The starting design is a 122-residue nanobody that sits against a largely loop-built surface of its target, a DUF7668 domain-containing protein from the unclassified Microgenomates group. All structures and binding effects described here are computed, and none has been measured.

Target: MLIALDQTVAEKIESAIRSIENELVNENYEKVVALTKDSRLTAKDVETALKNYSGKVTVAPGRVFDILEAIEISNFNPKAWAIDYDLWIDGKRSDLTLSLTVSFVGDETISSINNLHIL

Starting nanobody: QVQLQESGGGLVQPGGSLRLSCSASGSTFSIDSMGWYRQALGKQRELVANIHSDGGIYYIDSVKGRFTISRDNAKNMVYLQMNSLKPEDTAVYFCNAERLSDRRGEPNLDYWGQGTQVTVSS

Predicted starting complex, target first:
């Protein structure tokens, strides 16, 4: 769970997720990808996944980060965490999941989108 | 375990105002999100606005600047102030409360009111 991590690490992961979420809420798909490095999806891929799902991305309540799981990826340098973040659609948690890898290089948080799909 | 009761609907002219109220009772201490949805005749229910326990607020574009959601935790009330009403706002308005599950993958608990009719016509 995210709350089991060091507080600074947990806050950085939450901040990275919120930045991506806010751009999704605003339908700024180029900026979503621009916030990431080496993501497996293009802006068009992200747009297509959302259009196929129907509805609008909305901001999730803060408590989602109290229960969010971050799984450390073994033997990775720098350390990285795999995260499955369920998007909120039309005010409700959905099964449309944003799969991320988050790592830290110095003070920099680096996010990568692995997939956006129904789980 | 949570019961919701809406009030404040009615018939108004375009440009008028209404204030919807939703009273929550029961096990309300665990509610993570409350909001208003609406359903016009022949259409699917849509989110209008919600407010989270951490203070986050969301409005759909068509109501921004006209509608204001607010919450009174002491009274377990949520309100929707609707100004500058338009015929397109005509719908049954439903109060919703949601409690997040403690585990990812488990469905959240939804609670719904019975709805209150808002009609905007000249």
């Amino acid at each position: 769970m995210l709350i089991a991590l060091d507080q600074t690490v947990a806050e950085k992961i939450e901040s990275a997720i919120r930045s991506i979420e806010n751009e999704l809420v605003n339908e700024n798909y180029e900026k979503v990808v621009a916030l990431t490095k080496d993501s497996r999806l293009t802006a068009k891929d992200v747009e297509t996944a959302l259009k196929n799902y129907s509805g609008k991305v909305t901001v999730a309540p803060g408590r989602v980060f109290d229960i969010l799981e971050a799984i450390e990826i073994s033997n990775f340098n720098p350390k990285a965490w795999a995260i499955d973040y369920d998007l909120w659609i039309d005010g409700k948690r959905s099964d449309l999941t944003l799969s991320l890898t988050v790592s830290f290089v110095g003070d920099e948080t680096i996010s990568s989108i692995n997939n956006l799909h129904i789980l | 375990q949570v019961q919701l009761q809406e009030s404040g609907g009615g018939l108004v002219q375009p440009g008028g105002s209404l204030r919807l109220s939703c009273s929550a009772s029961g096990s309300t201490f665990s509610i993570d999100s409350m909001g208003w949805y609406r359903q016009a005749l022949g259409k699917q229910r849509e989110l209008v606005a919600n407010i989270h326990s951490d203070g986050g607020i969301y409005y759909i574009d068509s109501v921004k600047g006209r509608f204001t959601i607010s919450r009174d935790n002491a009274k377990n009330m949520v309100y929707l102030q609707m100004n500058s009403l338009k015929p397109e706002d005509t719908a049954v308005y439903f109060c919703n409360a949601e409690r997040l599950s403690d585990r990812r993958g488990e469905p959240n608990l939804d609670y719904w009111g019975q709805g209150t009719q808002v009609t905007v016509s000249s």

Numbering runs sequentially along each chain, without an antibody scheme. The binder's CDR1 pairs Asp32 with target Arg63, while CDR2 lies along target Thr58 to Gly62. CDR3 reaches target Arg63, Asp86, Trp88, Lys92 and Arg93, and framework residues Tyr37 and Leu47 meet the target loop around Asp90.

## Round 1: L100H/N108H

Two CDR3 residues become histidine. Leu100 rests against target Pro61, Arg63, Val64 and Trp88, while Asn108 only grazes target Trp88 and Arg93.

Predicted affinity falls sharply, and the starting design remains the parent sequence. The variant has no reliable placement on the target. A polar ring may suit Leu100's largely hydrophobic surroundings poorly, though either replacement could be responsible.

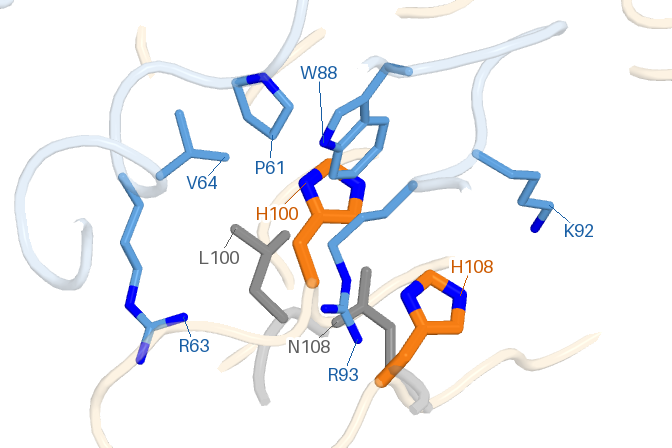
L100H/N108H laid onto the earlier pose near target Pro61, Arg63, Trp88 and Arg93, with old side chains gray, new ones orange and target residues blue. Each close-up shows one of several predicted models, with close polar atoms joined by dashes; the discussion ignores those that don't recur across predictions.

## Round 2: G56L/E98D

Binder Gly56, in CDR2, has no lasting target contact, and Glu98, in CDR3, leans on target Trp88.

Predicted binding is improved, and this becomes the parent sequence. Leu56 now touches target Val59, and Asp98 forms a salt bridge with target Lys92. Both the added hydrophobic contact and the charge pair could contribute.

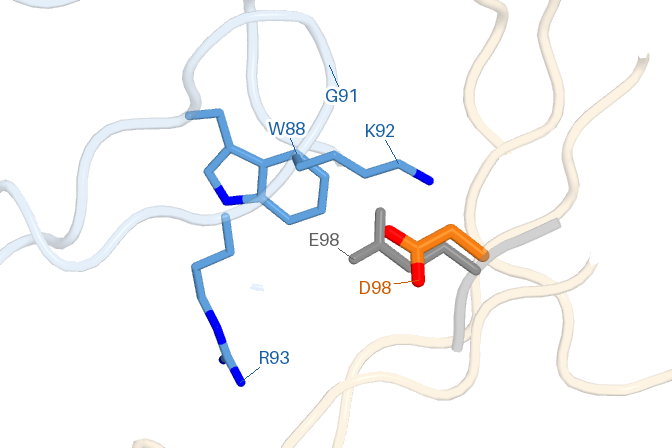
E98D beside target Trp88, Gly91, Lys92 and Arg93.

## Round 3: N50Y/R103W

Aromatic rings replace CDR2's Asn50, which brushes target Gly91, and CDR3's Arg103, which brushes target Arg93.

The pair is expected to hurt badly and is dropped. Tyr50 makes only glancing contact, Trp103 hydrogen-bonds to target Arg93 through its backbone, and binder Asp32 loses its packing against target Arg63. The rings seem to add bulk without finding a snug fit.

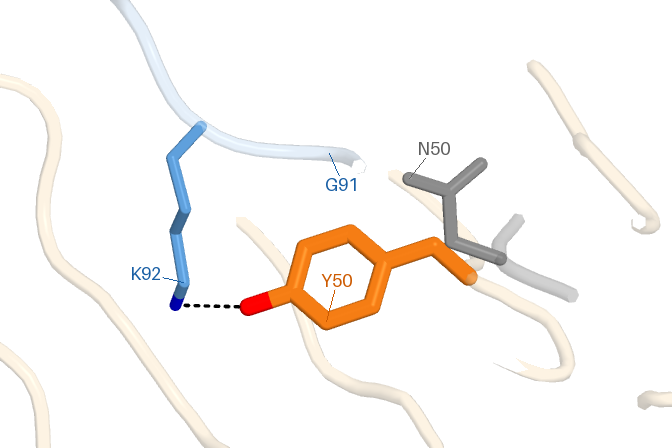
N50Y beside target Gly91 and Lys92.

## Round 4: D54L/L56F

In CDR2, Asp54 hydrogen-bonds to the backbone of target Gly62, and Leu56 sits against target Val59.

Predicted binding is greatly reduced, so the parent sequence stays. No dependable pose emerges. A leucine side chain cannot supply Asp54's hydrogen bond, and phenylalanine may crowd position 56.

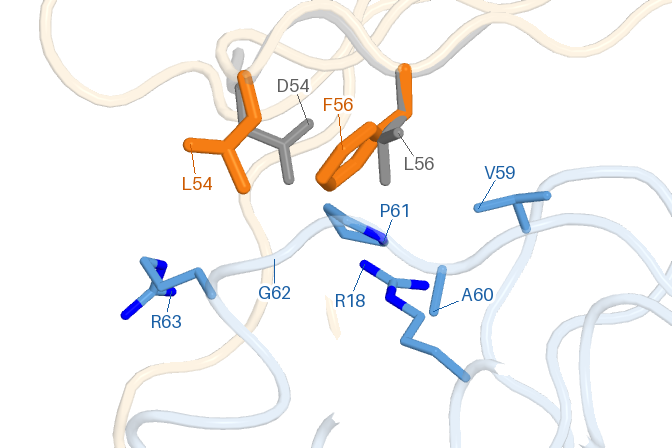
D54L/L56F on the earlier pose, with target Arg18 and Val59 through Arg63.

## Round 5: G105Q

Glutamine replaces CDR3's Gly105, which just reaches target Arg93.

Predicted binding is essentially unchanged, and the replacement is not kept. Gln105 finds no stable partner, which probably explains its indifference.

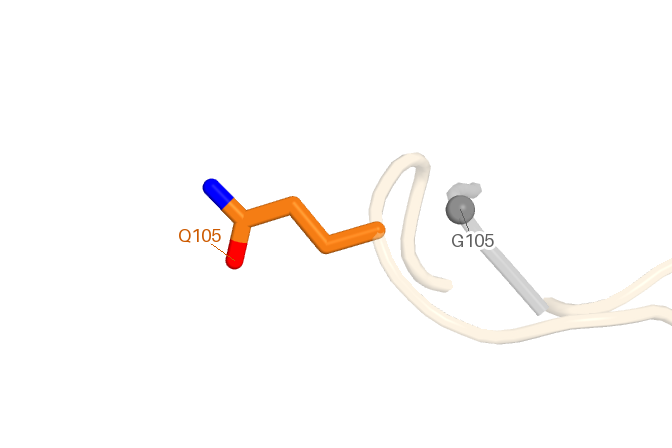
G105Q, with no target residue near enough to draw.

## Round 6: R104G

Arg104 in CDR3 lies against target Asp86 and forms a salt bridge with it.

Predicted affinity drops steeply, and arginine stays. The variant cannot be placed with confidence. Losing the charge pair is a likely cause, and glycine may also loosen the loop.

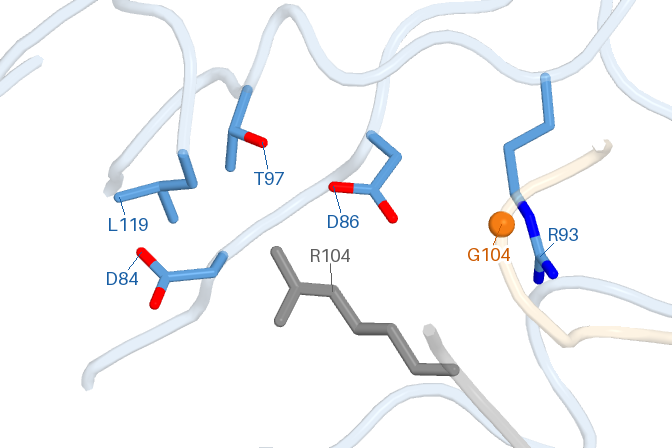
R104G on the earlier pose, near target Asp84, Asp86 and Arg93.

## Round 7: N108D

In the current parent sequence, CDR3's Asn108 hydrogen-bonds to target Arg93.

Predicted affinity rises, and Asp108 is carried forward. It forms a salt bridge with target Arg93, whose hydrogen bond to the binder backbone moves from Glu106 to Ser101. Aspartate is nearly the same shape as asparagine, so the complementary charge is the likely benefit.

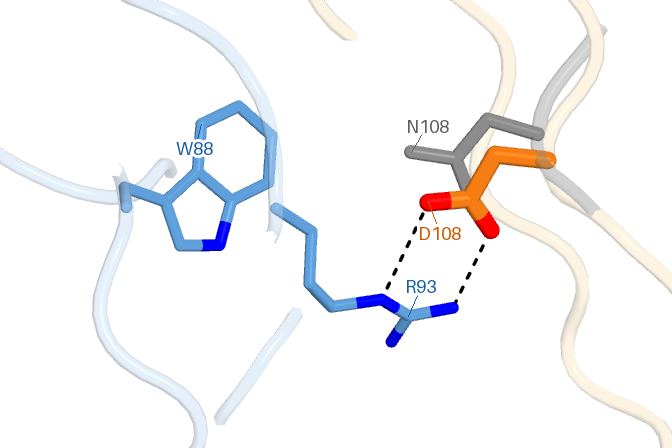
N108D beside target Trp88 and Arg93.

## Round 8: F29S/L109I

Neither Phe29 in CDR1 nor Leu109 in CDR3 touches the target consistently.

Predicted binding stays about level, and the parent sequence is retained. Ser29 and Ile109 also lack steady contacts, suggesting that these positions contribute little directly.

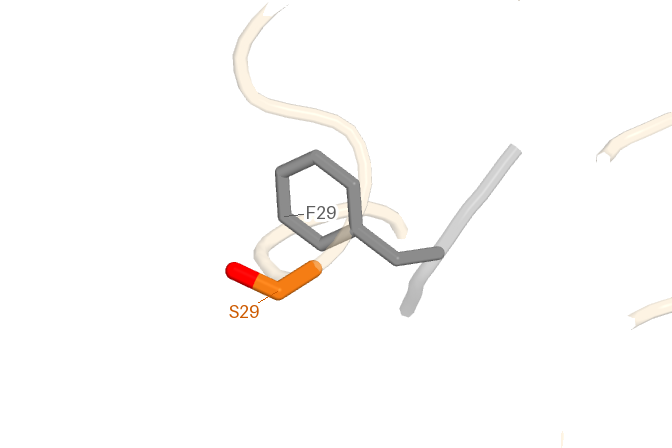
F29S, with no target residue in drawing range.

## Round 9: D98L/D108S

Two CDR3 charges are removed. Asp98 forms a salt bridge with target Lys92, and Asp108 forms one with target Arg93.

Predicted affinity hardly moves, and both aspartates stay. Leu98 nestles against target Trp88 and Lys92, while Ser108 only skims Arg93. New hydrophobic packing may offset the lost salt bridges.

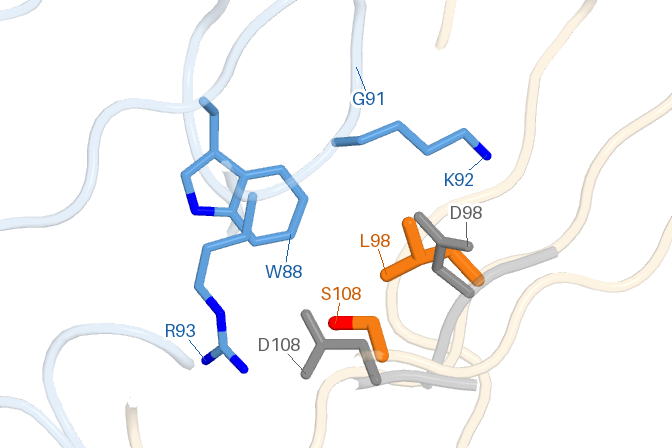
D98L/D108S beside target Trp88, Gly91, Lys92 and Arg93.

## Round 10: S53T/G105I

Branched side chains replace Ser53 in CDR2 and Gly105 in CDR3, neither of which has a steady target partner.

The pair is expected to help and joins the parent sequence. Neither new residue engages the target, but contacts change elsewhere. Binder Leu47, Asn50 and Leu56 gain contacts with target Lys92, Gly91 and Ala60, respectively, while binder Tyr37 and His52 lose hydrogen bonds to the target backbone. An effect on loop shape is possible, but the contacts offer no clear explanation.

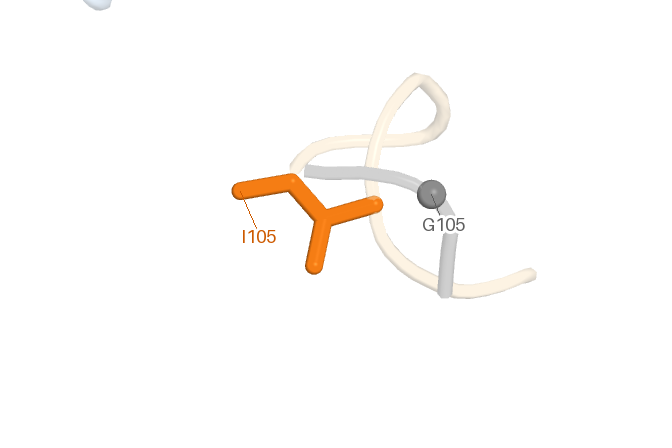
G105I with the old binder laid onto the new pose and no target residue close enough to show.

## Round 11: L100E/S101D

In CDR3, Leu100 now rests on target Trp88, and Ser101's backbone hydrogen-bonds to target Arg93. Both become acidic.

Predicted binding is much reduced, and the pair is discarded. No trustworthy pose is found. As in round 1, losing a hydrophobic side chain at position 100 is a plausible cause, but again it is not tested alone.

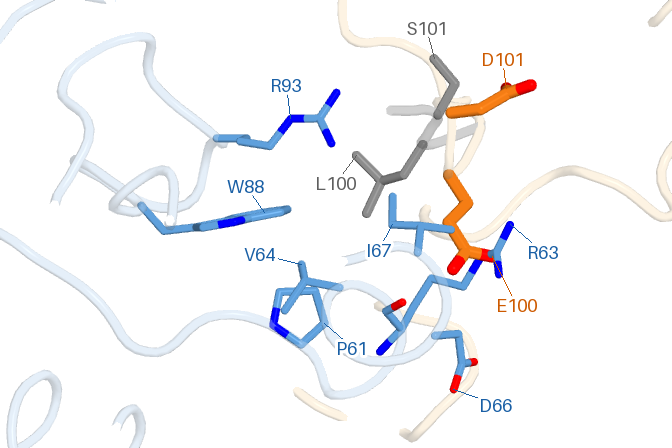
L100E/S101D on the earlier pose, near target Arg63, Val64, Trp88 and Arg93.

## Round 12: L56D/D102K

CDR2's Leu56 covers target Val59, Ala60 and Pro61. CDR3's Asp102 sits near another negative charge, target Glu69.

Predicted affinity falls a long way, leaving the parent sequence in place. The variant's pose is uncertain. Lysine might be expected to suit Glu69, so suspicion falls on putting aspartate against a nonpolar patch, though the two effects cannot be separated.

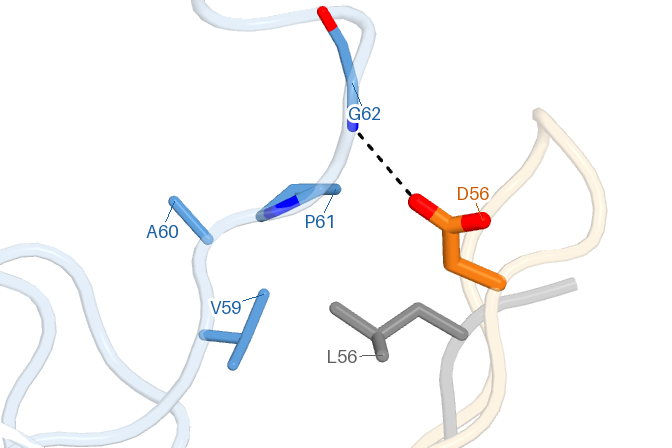
L56D beside target Val59 through Gly62.

## Round 13: D32N

Asp32 in CDR1 presses against target Arg63 in a salt bridge. Asparagine keeps its size without the charge.

The replacement is expected to hurt severely and is set aside. The pose shifts, Asn32 merely brushes target Arg93, and binder His52 and Asp54 lose their packing against target Pro61. The charge pair appears to help hold the nanobody in position.

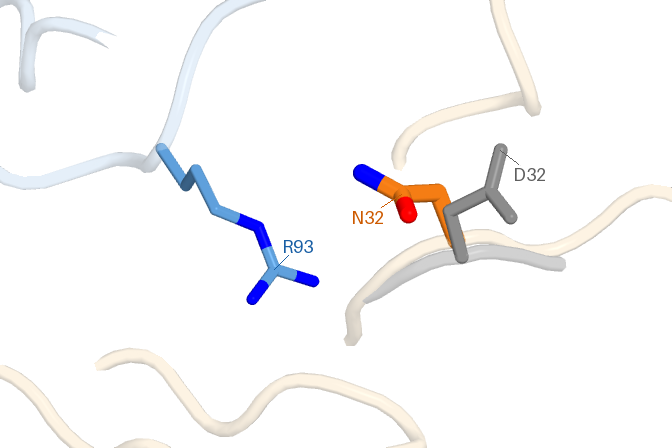
D32N near target Arg93, with the old binder laid onto the new pose.

## Round 14: D54E

CDR2's Asp54 touches target Pro61 and hydrogen-bonds to the backbone of Gly62. Glutamate is one carbon longer.

Predicted binding is reduced, so aspartate remains. Glu54 preserves both contacts, but binder Leu56 loses its hold on target Val59 and Ala60. The extra length may nudge the loop away.

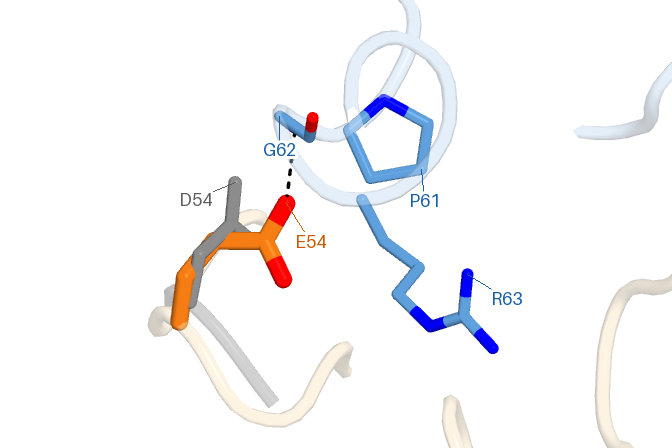
D54E beside target Pro61, Gly62 and Arg63.

## Round 15: D54G

The same binder aspartate, set against target Pro61 and Gly62, now loses its side chain.

Predicted affinity falls sharply, and the replacement is rejected. Gly54 makes no lasting contact, binder Leu56 loses target Ala60, and binder Arg103 loses its packing with target Asp86 and hydrogen bond to Thr97. Together with the leucine and glutamate variants, this suggests that position 54 needs a short hydrogen-bond acceptor.

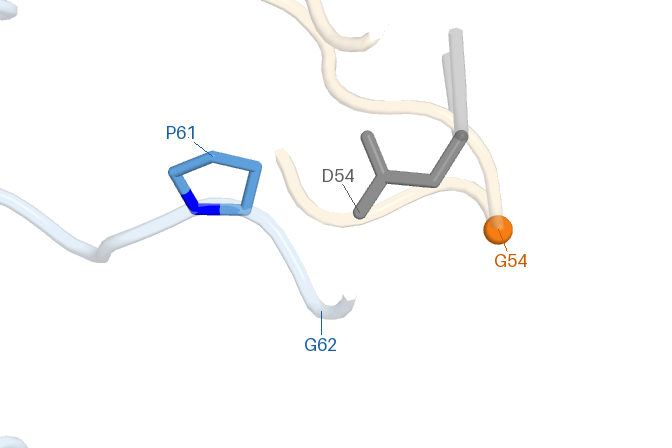
D54G beside target Pro61 and Gly62.

## The final design

The best design is the parent sequence from round 10, carrying S53T/G56L/E98D/G105I/N108D. Its predicted binding is greatly improved over the start, and its interface is modelled with confidence.

Final nanobody: QVQLQESGGGLVQPGGSLRLSCSASGSTFSIDSMGWYRQALGKQRELVANIHTDGLIYYIDSVKGRFTISRDNAKNMVYLQMNSLKPEDTAVYFCNADRLSDRRIEPDLDYWGQGTQVTVSS

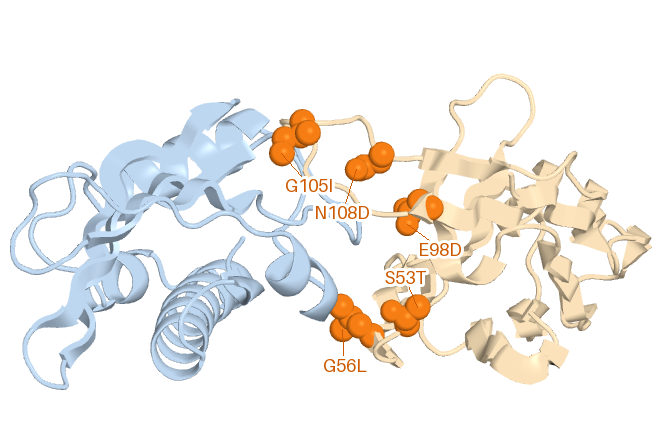
The final complex, with the target pale blue, the binder pale orange and side chains that differ from the start as orange spheres.

## What this target wants

The predictions favor matched charges: binder Asp32 facing target Arg63, Arg104 facing target Asp86, and Asp108 facing target Arg93. Each is supported by a single replacement. Binder Asp98 pairs with target Lys92, although leucine there is tolerated alongside Ser108.

They also favor a short aspartate at binder position 54 to meet the backbone of target Gly62. Leucine appears to suit position 56, over target Val59 to Pro61, and position 100, against target Trp88, though that evidence comes from paired replacements.

The predictions argue against neutralizing binder Asp32, stripping Arg104 of its side chain, or lengthening or removing the side chain of Asp54. More tentatively, they discourage polar or charged residues at binder positions 56 and 100, and bulky aromatics at 50 and 103 together.